Target, an Arm DNA-binding domain-containing protein from Bordetella hinzii (possibly a single domain of it): MPIQVVPLTDARCRRAAFKLGGKNKLPDGGGLYLELKPNGSKTWRMRYVRPSTGKESTLTFGNYPAVSLAAAREKRAEAERKIAAGQDPDLKAAAPPPPPPPATTACRRTPSR

Starting binder, an antibody Fv: VH: QVQLKESGPGLVAPSQSLSITCTVSGFSLTDYGVNWVRQPPGKGLEWLGMIDDEGDTGYNSALKSRLSISKDNSKSQVFLKMNSLHTDDTARYYCARSTKVGLNYWGQGTTLTVSS VL: DIQMTQSPASLSASVGETVTITCRASGNIDNYVAWYQQKQGKSPQLLVYYASNLADGVPSRFSGSGSGTQYSLKINSLQPEDFGSYYCQHGYNLPVTFGGGTKLEIK

A model of the two together, with the target as the first chain:
């Protein structure tokens, strides 16, 4: 059983600030966390494993408070559904490779079937 | 081994600009933040600012209008720029790696003298 | 901004004595305090982080304590190599600030 993360509250998100030498990634569960930066920005991030490579990667959902805690959780749930379907929720990495040329339509004018 | 080394001009005239380079080795600037700290002769430590692993910066409030910190991850270099120099800016300038445990690796420092 | 008031500014003690250096923060810093030693002519070195944790390789005669706004560094059984300056530093928020320093001289 993984250790259960205590979910964030809106009050915690609002009051949190970057701390040199402190905890600056505040987890909410399911790989979602609020990242506190030295310039005072607070950014929603989600750790996940890319379906195509098996390597750890991170999504960015936007900054608190423009992206609320509830909205960040909704974005996490959407990303989880894509991962469960074998899709990469990172749109930049989700583009399929170009299909190979069909063998029956090669430029040598082989007959198509 | 983790190392940081500062290099700078040594002597600069008042009103001119300073540029000091911190060259790091043994770690990636995409994994750790770097802080700048100075120490005037015979005096204490003064934090100048930092740049984190993602490139976000923070600055000493009294010096913010004159400071700029940037980095080049591919060259393993962090840059401190300070404009409008005064003789009071004469100090030893350090770069130091920040982690959750504080500033755990420091360069040897480079001396800046601001004099006519 | 949070300021760190460090005392005393200077201190003389004999080998074998115990000394204590203190820092007061102008606001609560929740143990986000580090202590540094700087020997003459050298770069600072981290001694203590998060108020009470010893950095790697630091002798057990050093200890940190405190909470809220009041923090201390204690050196038991002072050794000749402990001569130098000591600084506290908060990392609670930006900007980071250092205490004014304590110069420790061995009698």

The site on the target combined a loop running from A17 to G22, a second loop containing P38 and N39, and the strand residues K25, E35, K37 and R45. It offered nonpolar surface at F18, L20 and P38, surrounded by charged side chains, most of them positive.

Binder residues are marked heavy or light and are numbered sequentially along each chain, not by an antibody convention. All structures and binding effects described here were computed, and none was measured. Each round made one or more swaps in the best design so far, beginning with a starting design that could not be placed on the target with confidence.

Round 1 made two swaps in CDR-L3, light G91->M and light V96->F. The variant scored below the starting design and was dropped. Both swaps added nonpolar bulk, and the first also removed the backbone freedom of a glycine. Neither design had a reliable placement on the target, so no contact could account for the decline.

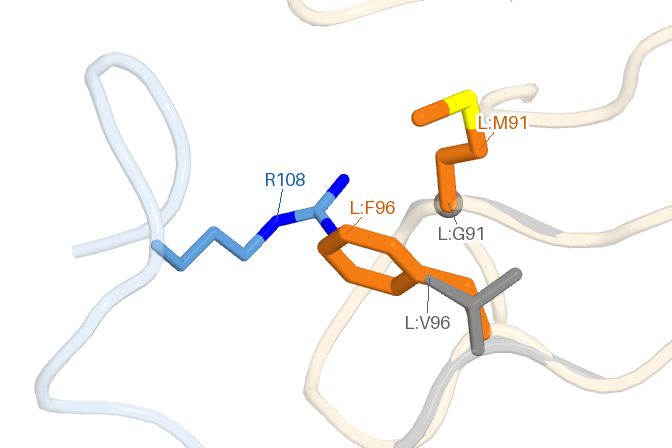
Light G91->M and light V96->F near target R108, with the old binder laid onto the new pose; in the close-ups, old side chains are gray, new ones orange and target residues blue. Here and below, any dashes link polar atoms that lie close in one sampled model; the description keeps to bonds found in a majority of the models.

Round 2 tried light Y32->R alone, in CDR-L1. It gave a poorer predicted binder than the start and was not kept. An aromatic ring had given way to a long, flexible, positively charged side chain, but the binding mode remained uncertain, leaving the cause unknown.

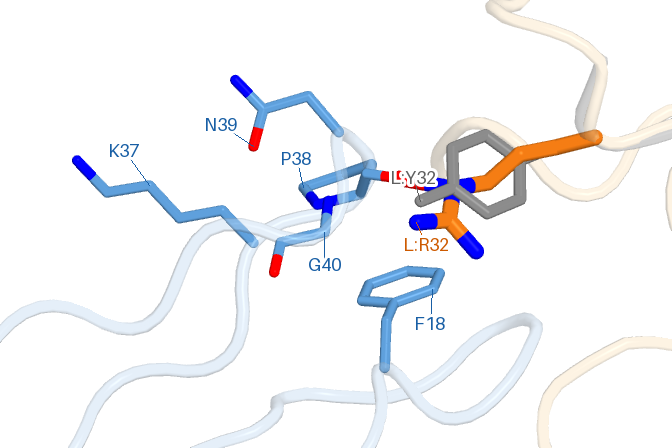
Light Y32->R with target F18, K37, P38 and N39, the old binder superimposed on the new pose.

Round 3 combined heavy M50->I and heavy D56->E, both in CDR-H2, with light Y32->W. This set scored below the starting design. Each swap preserved the chemical class of its residue, whether nonpolar, acidic or aromatic, while altering shape or reach. These adjustments produced no trustworthy pose, and their separate effects could not be told apart.

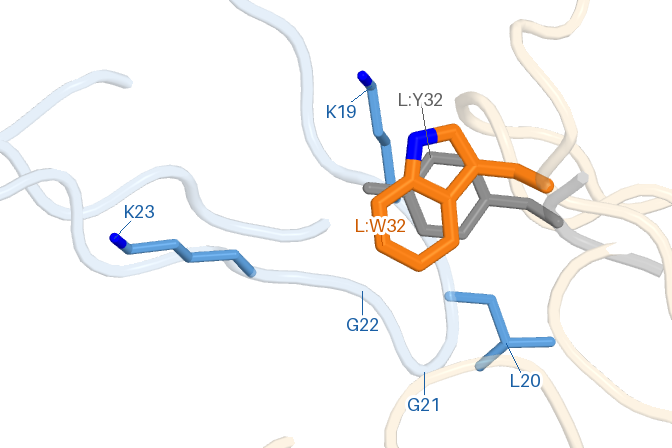
Light Y32->W beside the target stretch from K19 to K23.

In round 4, heavy M50->K was paired with light Y32->H. The result was a poorer predicted binder, so the start remained the best design so far. Lysine put a charge where methionine had been nonpolar, and histidine offered a smaller ring than tyrosine. Again the complex was too uncertain to interpret.

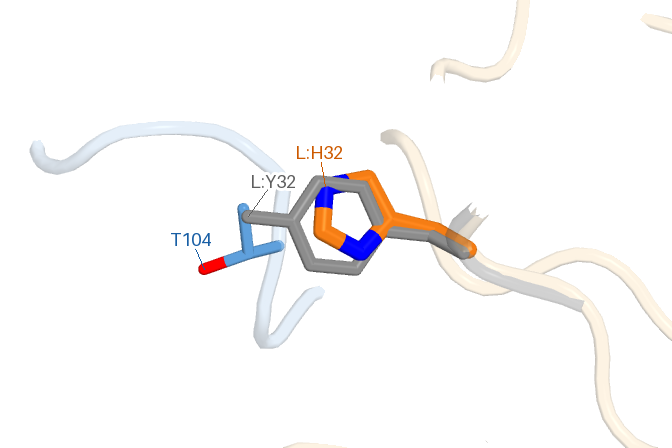
Light Y32->H and target T104, with the old binder laid onto the new pose.

Round 5 changed neighbours in CDR-H2, heavy D56->N and heavy T57->A. The pair scored above the starting design, and both swaps were carried forward. For the first time the binder had a credible position on the target. Heavy N56 rested against target K37 and P38, while heavy A57 lay just within reach of target P38 and N39.

Asparagine has nearly the shape of aspartate, but it is neutral and can donate hydrogen bonds. Losing an acid beside a lysine might seem unhelpful, yet the site also held target E35, which a neutral residue may have suited better. The smaller alanine may also have eased the loop's approach. Because the swaps came together, neither could be given the credit.

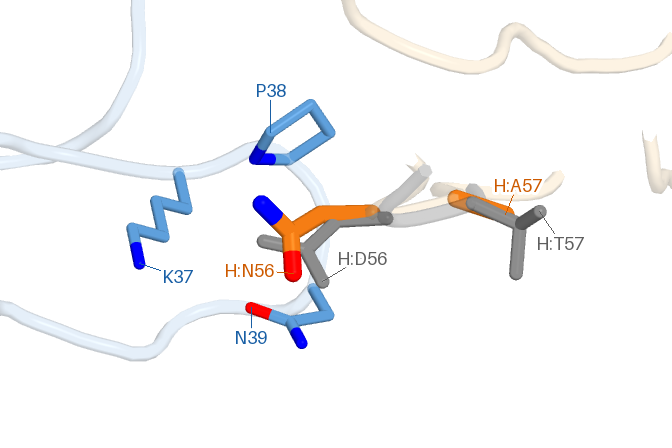
Heavy D56->N and heavy T57->A with target K37, P38 and N39.

Round 6 introduced heavy S98->T in CDR-H3, light Y32->R in CDR-L1 and light N93->L in CDR-L3. This design scored far above the round 5 design and replaced it. Heavy S98 had only grazed target L20, whereas threonine, with its extra methyl group, settled against that leucine. Light Y32 had lain against target K19 and G22, and arginine kept only the K19 contact. Light N93 had brushed target F18, and leucine lightly touched both A17 and F18.

The interface also shifted elsewhere. Heavy D53 and heavy E54 formed salt bridges with target K25, and heavy E54 gave up its bridge to target R45. Light Y92 lost a backbone hydrogen bond to target K19, and heavy D52 came close to the like charge of target E35. Closer packing at target L20 and the charge pairing at target K25 plausibly outweighed these costs, though no swap was isolated. Light Y32->R had lowered the score on its own in round 2, so it may have depended on its new context or simply been carried by its companions.

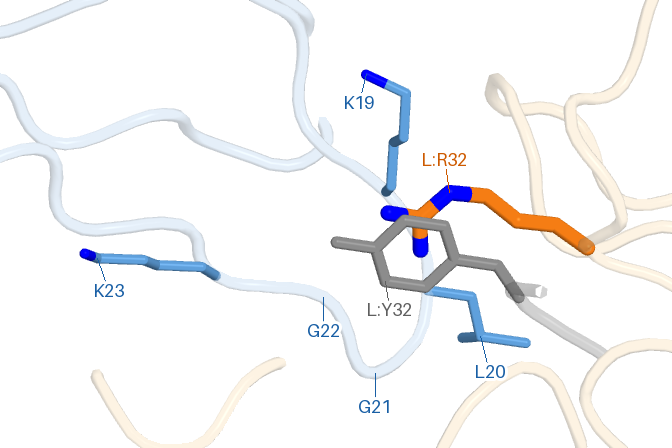
Light Y32->R alongside target K19, L20, G21, G22 and K23.

Round 7 tested heavy D52->V in CDR-H2. The variant was a far poorer predicted binder than the best design so far, and the aspartate stayed. Heavy D52 had sat against target P38, near the negative charge of target E35. Valine removed that apparent repulsion and contacted both target F18 and P38, which looked favorable locally. However, heavy M50 traded its contact with target P38 for one with L20, and heavy D53 lost its salt bridge to target K25. The aspartate may therefore have helped hold CDR-H2 in a shape that served its neighbours. A residue that looks imperfect in isolation can still matter to its loop.

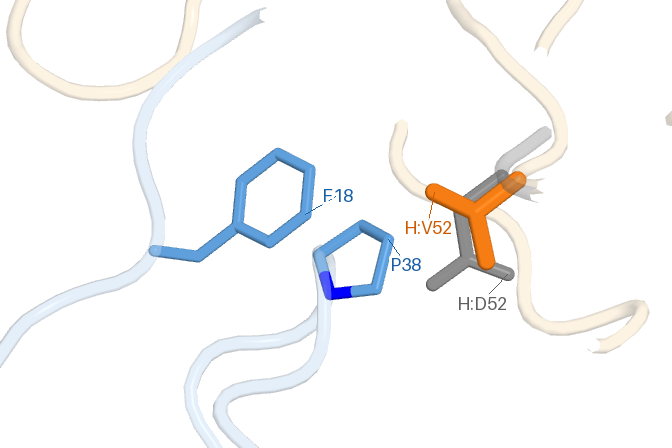
Heavy D52->V with target F18 and P38.

Round 8 brought together heavy G58->S in CDR-H2 and heavy T99->E in CDR-H3. It scored far below the best design so far and was discarded. Both original residues had been at the fringe of the interface, heavy G58 skimming target P38 and N39, and heavy T99 skimming target G21. After the swaps, the binder could no longer be placed reliably. Such slight contacts did not explain so large a fall, although the loss of glycine's flexibility or the added charge might have disturbed a loop.

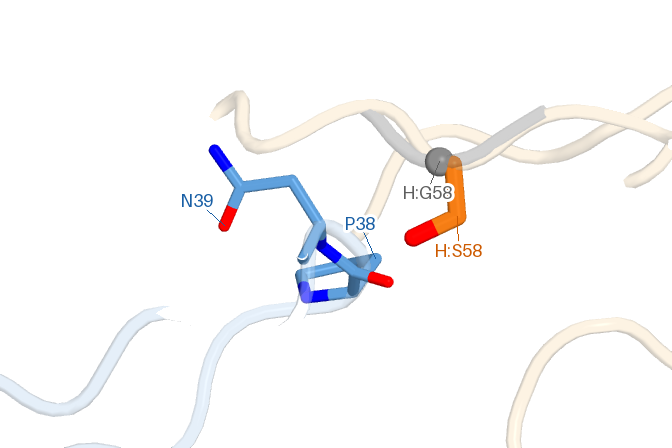
Heavy G58->S near target P38 and N39, with the variant laid onto the earlier design's pose.

The swaps in round 9 were heavy T98->P and, in CDR-L3, light Y92->V. Together they made a far poorer predicted binder, and neither was retained. Heavy T98 had pressed against target L20, and light Y92 against target K19. The variant adopted a different pose, in which heavy P98 met target Q4 and light V92 met target I3. Proline restricts the backbone and valine lacks the broad face of tyrosine, so either could have spoiled the fit to the original loop. The new contacts evidently did not compensate.

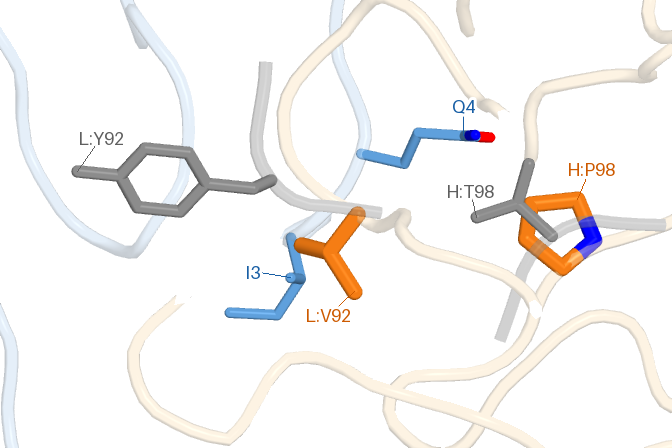
Light Y92->V and heavy T98->P with target I3 and Q4, the old binder superimposed on the new pose.

Round 10 made the single swap light Y92->F. It scored about level with the best design so far, which kept its tyrosine. Phenylalanine lay against target K19 just as tyrosine had. The two residues differ only by a hydroxyl, so that group appeared dispensable. An aromatic ring can cover the hydrocarbon part of a lysine side chain, and either residue could supply one.

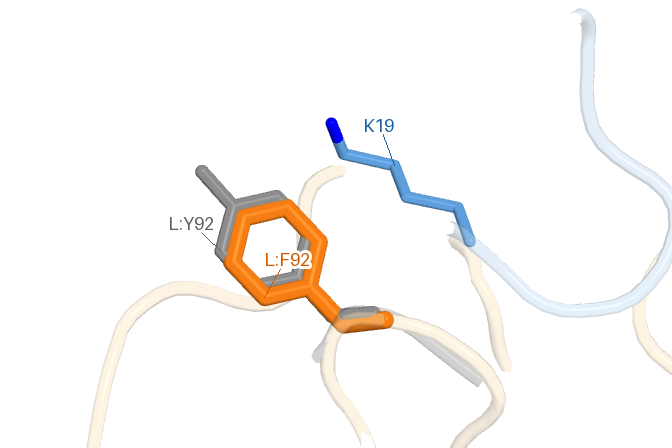
Light Y92->F beside target K19.

Round 11 combined heavy E54->D in CDR-H2, the reversal heavy T98->S, and light G91->Y. The variant fell far below the best design so far and was set aside. Beforehand, heavy E54 had lain along target K25 and formed a salt bridge with it, despite the nearby charge of target E35. Heavy T98 had contacted target L20, and light G91 had shared a backbone-to-backbone hydrogen bond with the same leucine.

Afterwards there was no dependable pose to inspect. A shorter acid might have reached the lysine less well, serine lacked threonine's methyl group, and tyrosine might have crowded a close backbone approach. Any or all of these could have contributed.

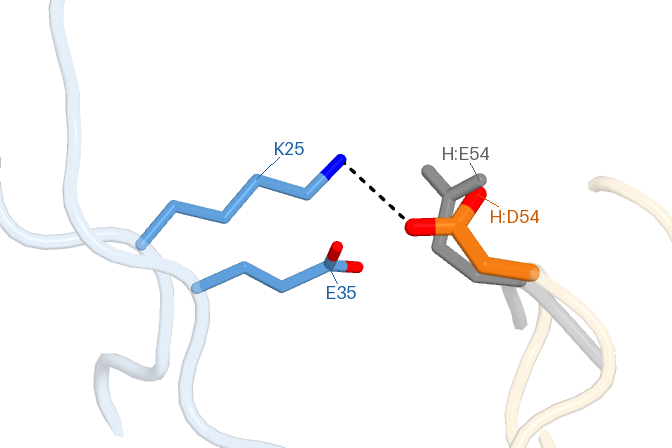
Heavy E54->D with target K25 and E35.

Round 12 returned to CDR-H2 with heavy N56->T. Predicted binding was essentially unchanged, and the asparagine was retained. Heavy N56 had been hydrogen bonded to target E35 while resting on target K37 and P38. Threonine lost the hydrogen bond, kept the packing and extended it to target N39. Either that bond contributed little, or the added contact made up for it. Both small, neutral, polar side chains suited the position.

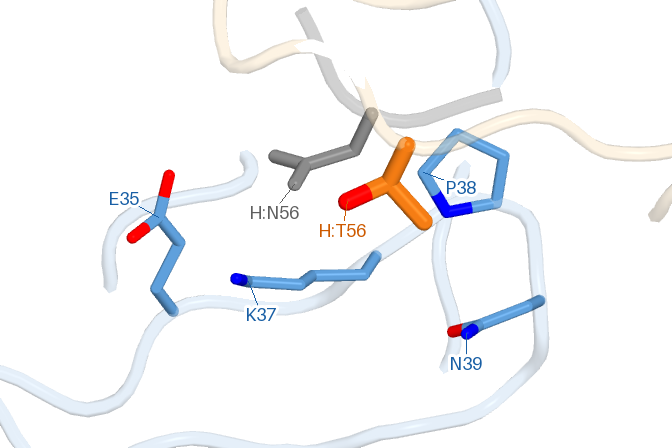
Heavy N56->T among target E35, K37, P38 and N39.

Round 13 paired heavy A57->V with light G91->T. This was a far poorer predicted binder than the best design so far, and both swaps were dropped. Valine made the same glancing contacts with target P38 and N39 as alanine had. Light T91, however, lost the glycine's backbone hydrogen bond to target L20 and only brushed target K19 and L20. Heavy M50 gained a contact with target L20, which did not rescue the design.

The lost hydrogen bond was the likelier cause, since a branched side chain can keep two backbones apart where glycine lets them meet. That reading agreed with rounds 1 and 11, although light G91 was never changed alone.

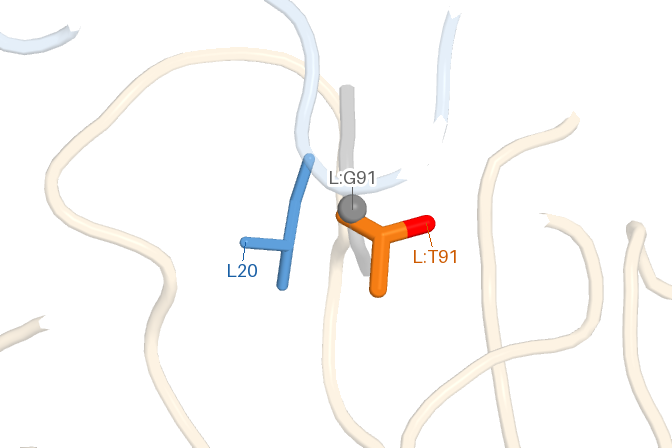
Light G91->T next to target L20.

Round 14 tried light L94->M in CDR-L3. It scored above the round 6 design and became the best design so far. Leucine and methionine both lay against target F18 and P38, so the partners had not changed. Methionine is longer, unbranched and more flexible, and it may have followed the surface of those rings more closely. Heavy M50 also gained a contact with target L20. That contact had appeared in rounds 7 and 13 as well, so it was not sufficient for an improvement, but here it came without the loss of a salt bridge or hydrogen bond.

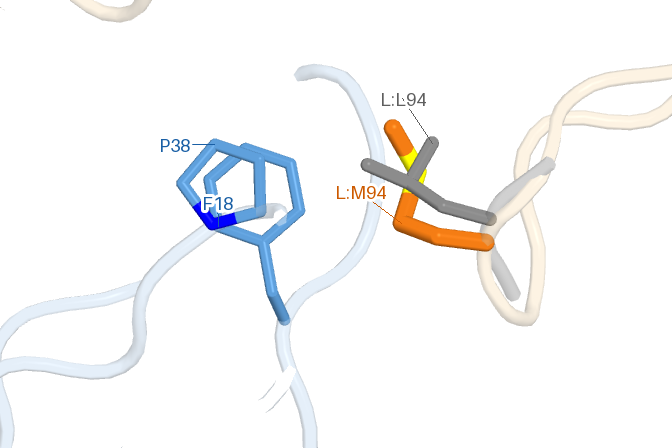
Light L94->M with target F18 and P38, the old binder laid onto the new pose.

Round 15 made the swaps heavy G58->I and heavy T98->Y. The variant scored far below the round 14 design and was not kept. Heavy G58 had been in faint contact with target P38 and N39, and heavy T98 had fitted against target L20. With much larger side chains at both positions, the binder's placement became uncertain. Crowding was a reasonable explanation, but it could not be traced to either swap.

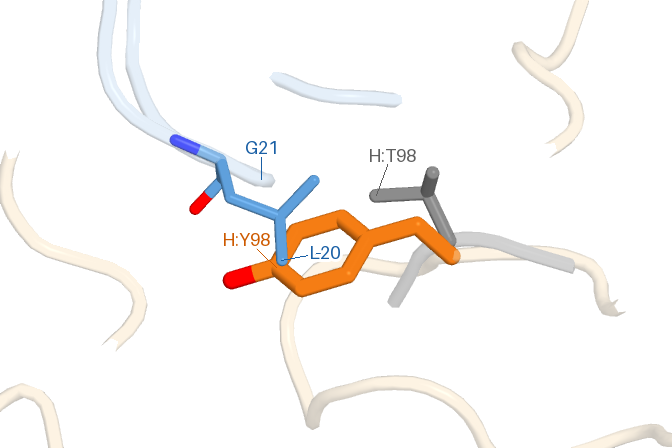
Heavy T98->Y near target L20 and G21, with the variant laid onto the earlier design's pose.

The best design overall was the one from round 14: VH: QVQLKESGPGLVAPSQSLSITCTVSGFSLTDYGVNWVRQPPGKGLEWLGMIDDEGNAGYNSALKSRLSISKDNSKSQVFLKMNSLHTDDTARYYCARTTKVGLNYWGQGTTLTVSS VL: DIQMTQSPASLSASVGETVTITCRASGNIDNRVAWYQQKQGKSPQLLVYYASNLADGVPSRFSGSGSGTQYSLKINSLQPEDFGSYYCQHGYLMPVTFGGGTKLEIK

It carried heavy D56->N, heavy T57->A, heavy S98->T, light Y32->R, light N93->L and light L94->M. It was a far better predicted binder than the starting design, and its interface was modelled with confidence.

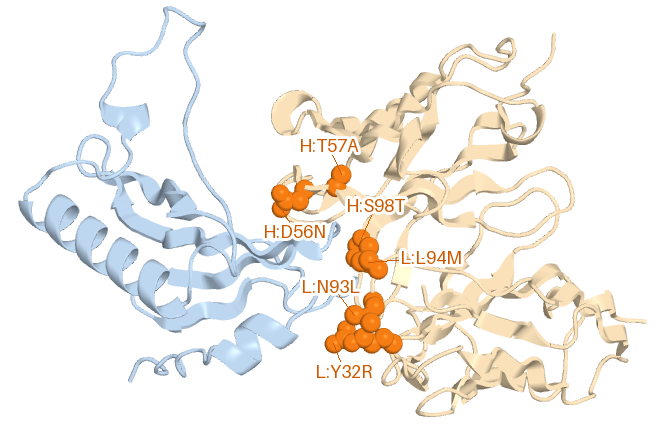
The whole final complex, with the target in pale blue, the binder in pale orange and the side chains that differ from the start as orange spheres.

Taken together, the predictions favored a binder that held target L20 by both backbone and side chain. Light G91 and heavy V101 made backbone hydrogen bonds to it, while heavy M50, heavy T98 and light V96 packed around it. Glycine at light 91 and a compact threonine at heavy 98 fared best, although the evidence for both came from combined swaps. Over target F18 and P38, the predictions favored flexible nonpolar side chains, supplied by heavy M50 and light M94, with methionine preferred to leucine at light 94. Target K19 was covered by light R32 and an aromatic ring at light 92, where tyrosine and phenylalanine served about equally.

On the polar side of the site, the favored arrangement had acids at heavy 53 and 54 paired with target K25, aspartate kept at heavy 52, and a neutral asparagine or threonine at heavy 56 against target K37 and P38. The clearest single swap to avoid was heavy D52->V, despite the like charge it removed. The predictions also disfavored combinations that replaced the glycines at light 91 or heavy 58, or that put proline or a large ring at heavy 98. Overall, they favored modest refinements of nonpolar fit that left the backbone hydrogen bonds to target L20 and the salt bridges to target K25 intact.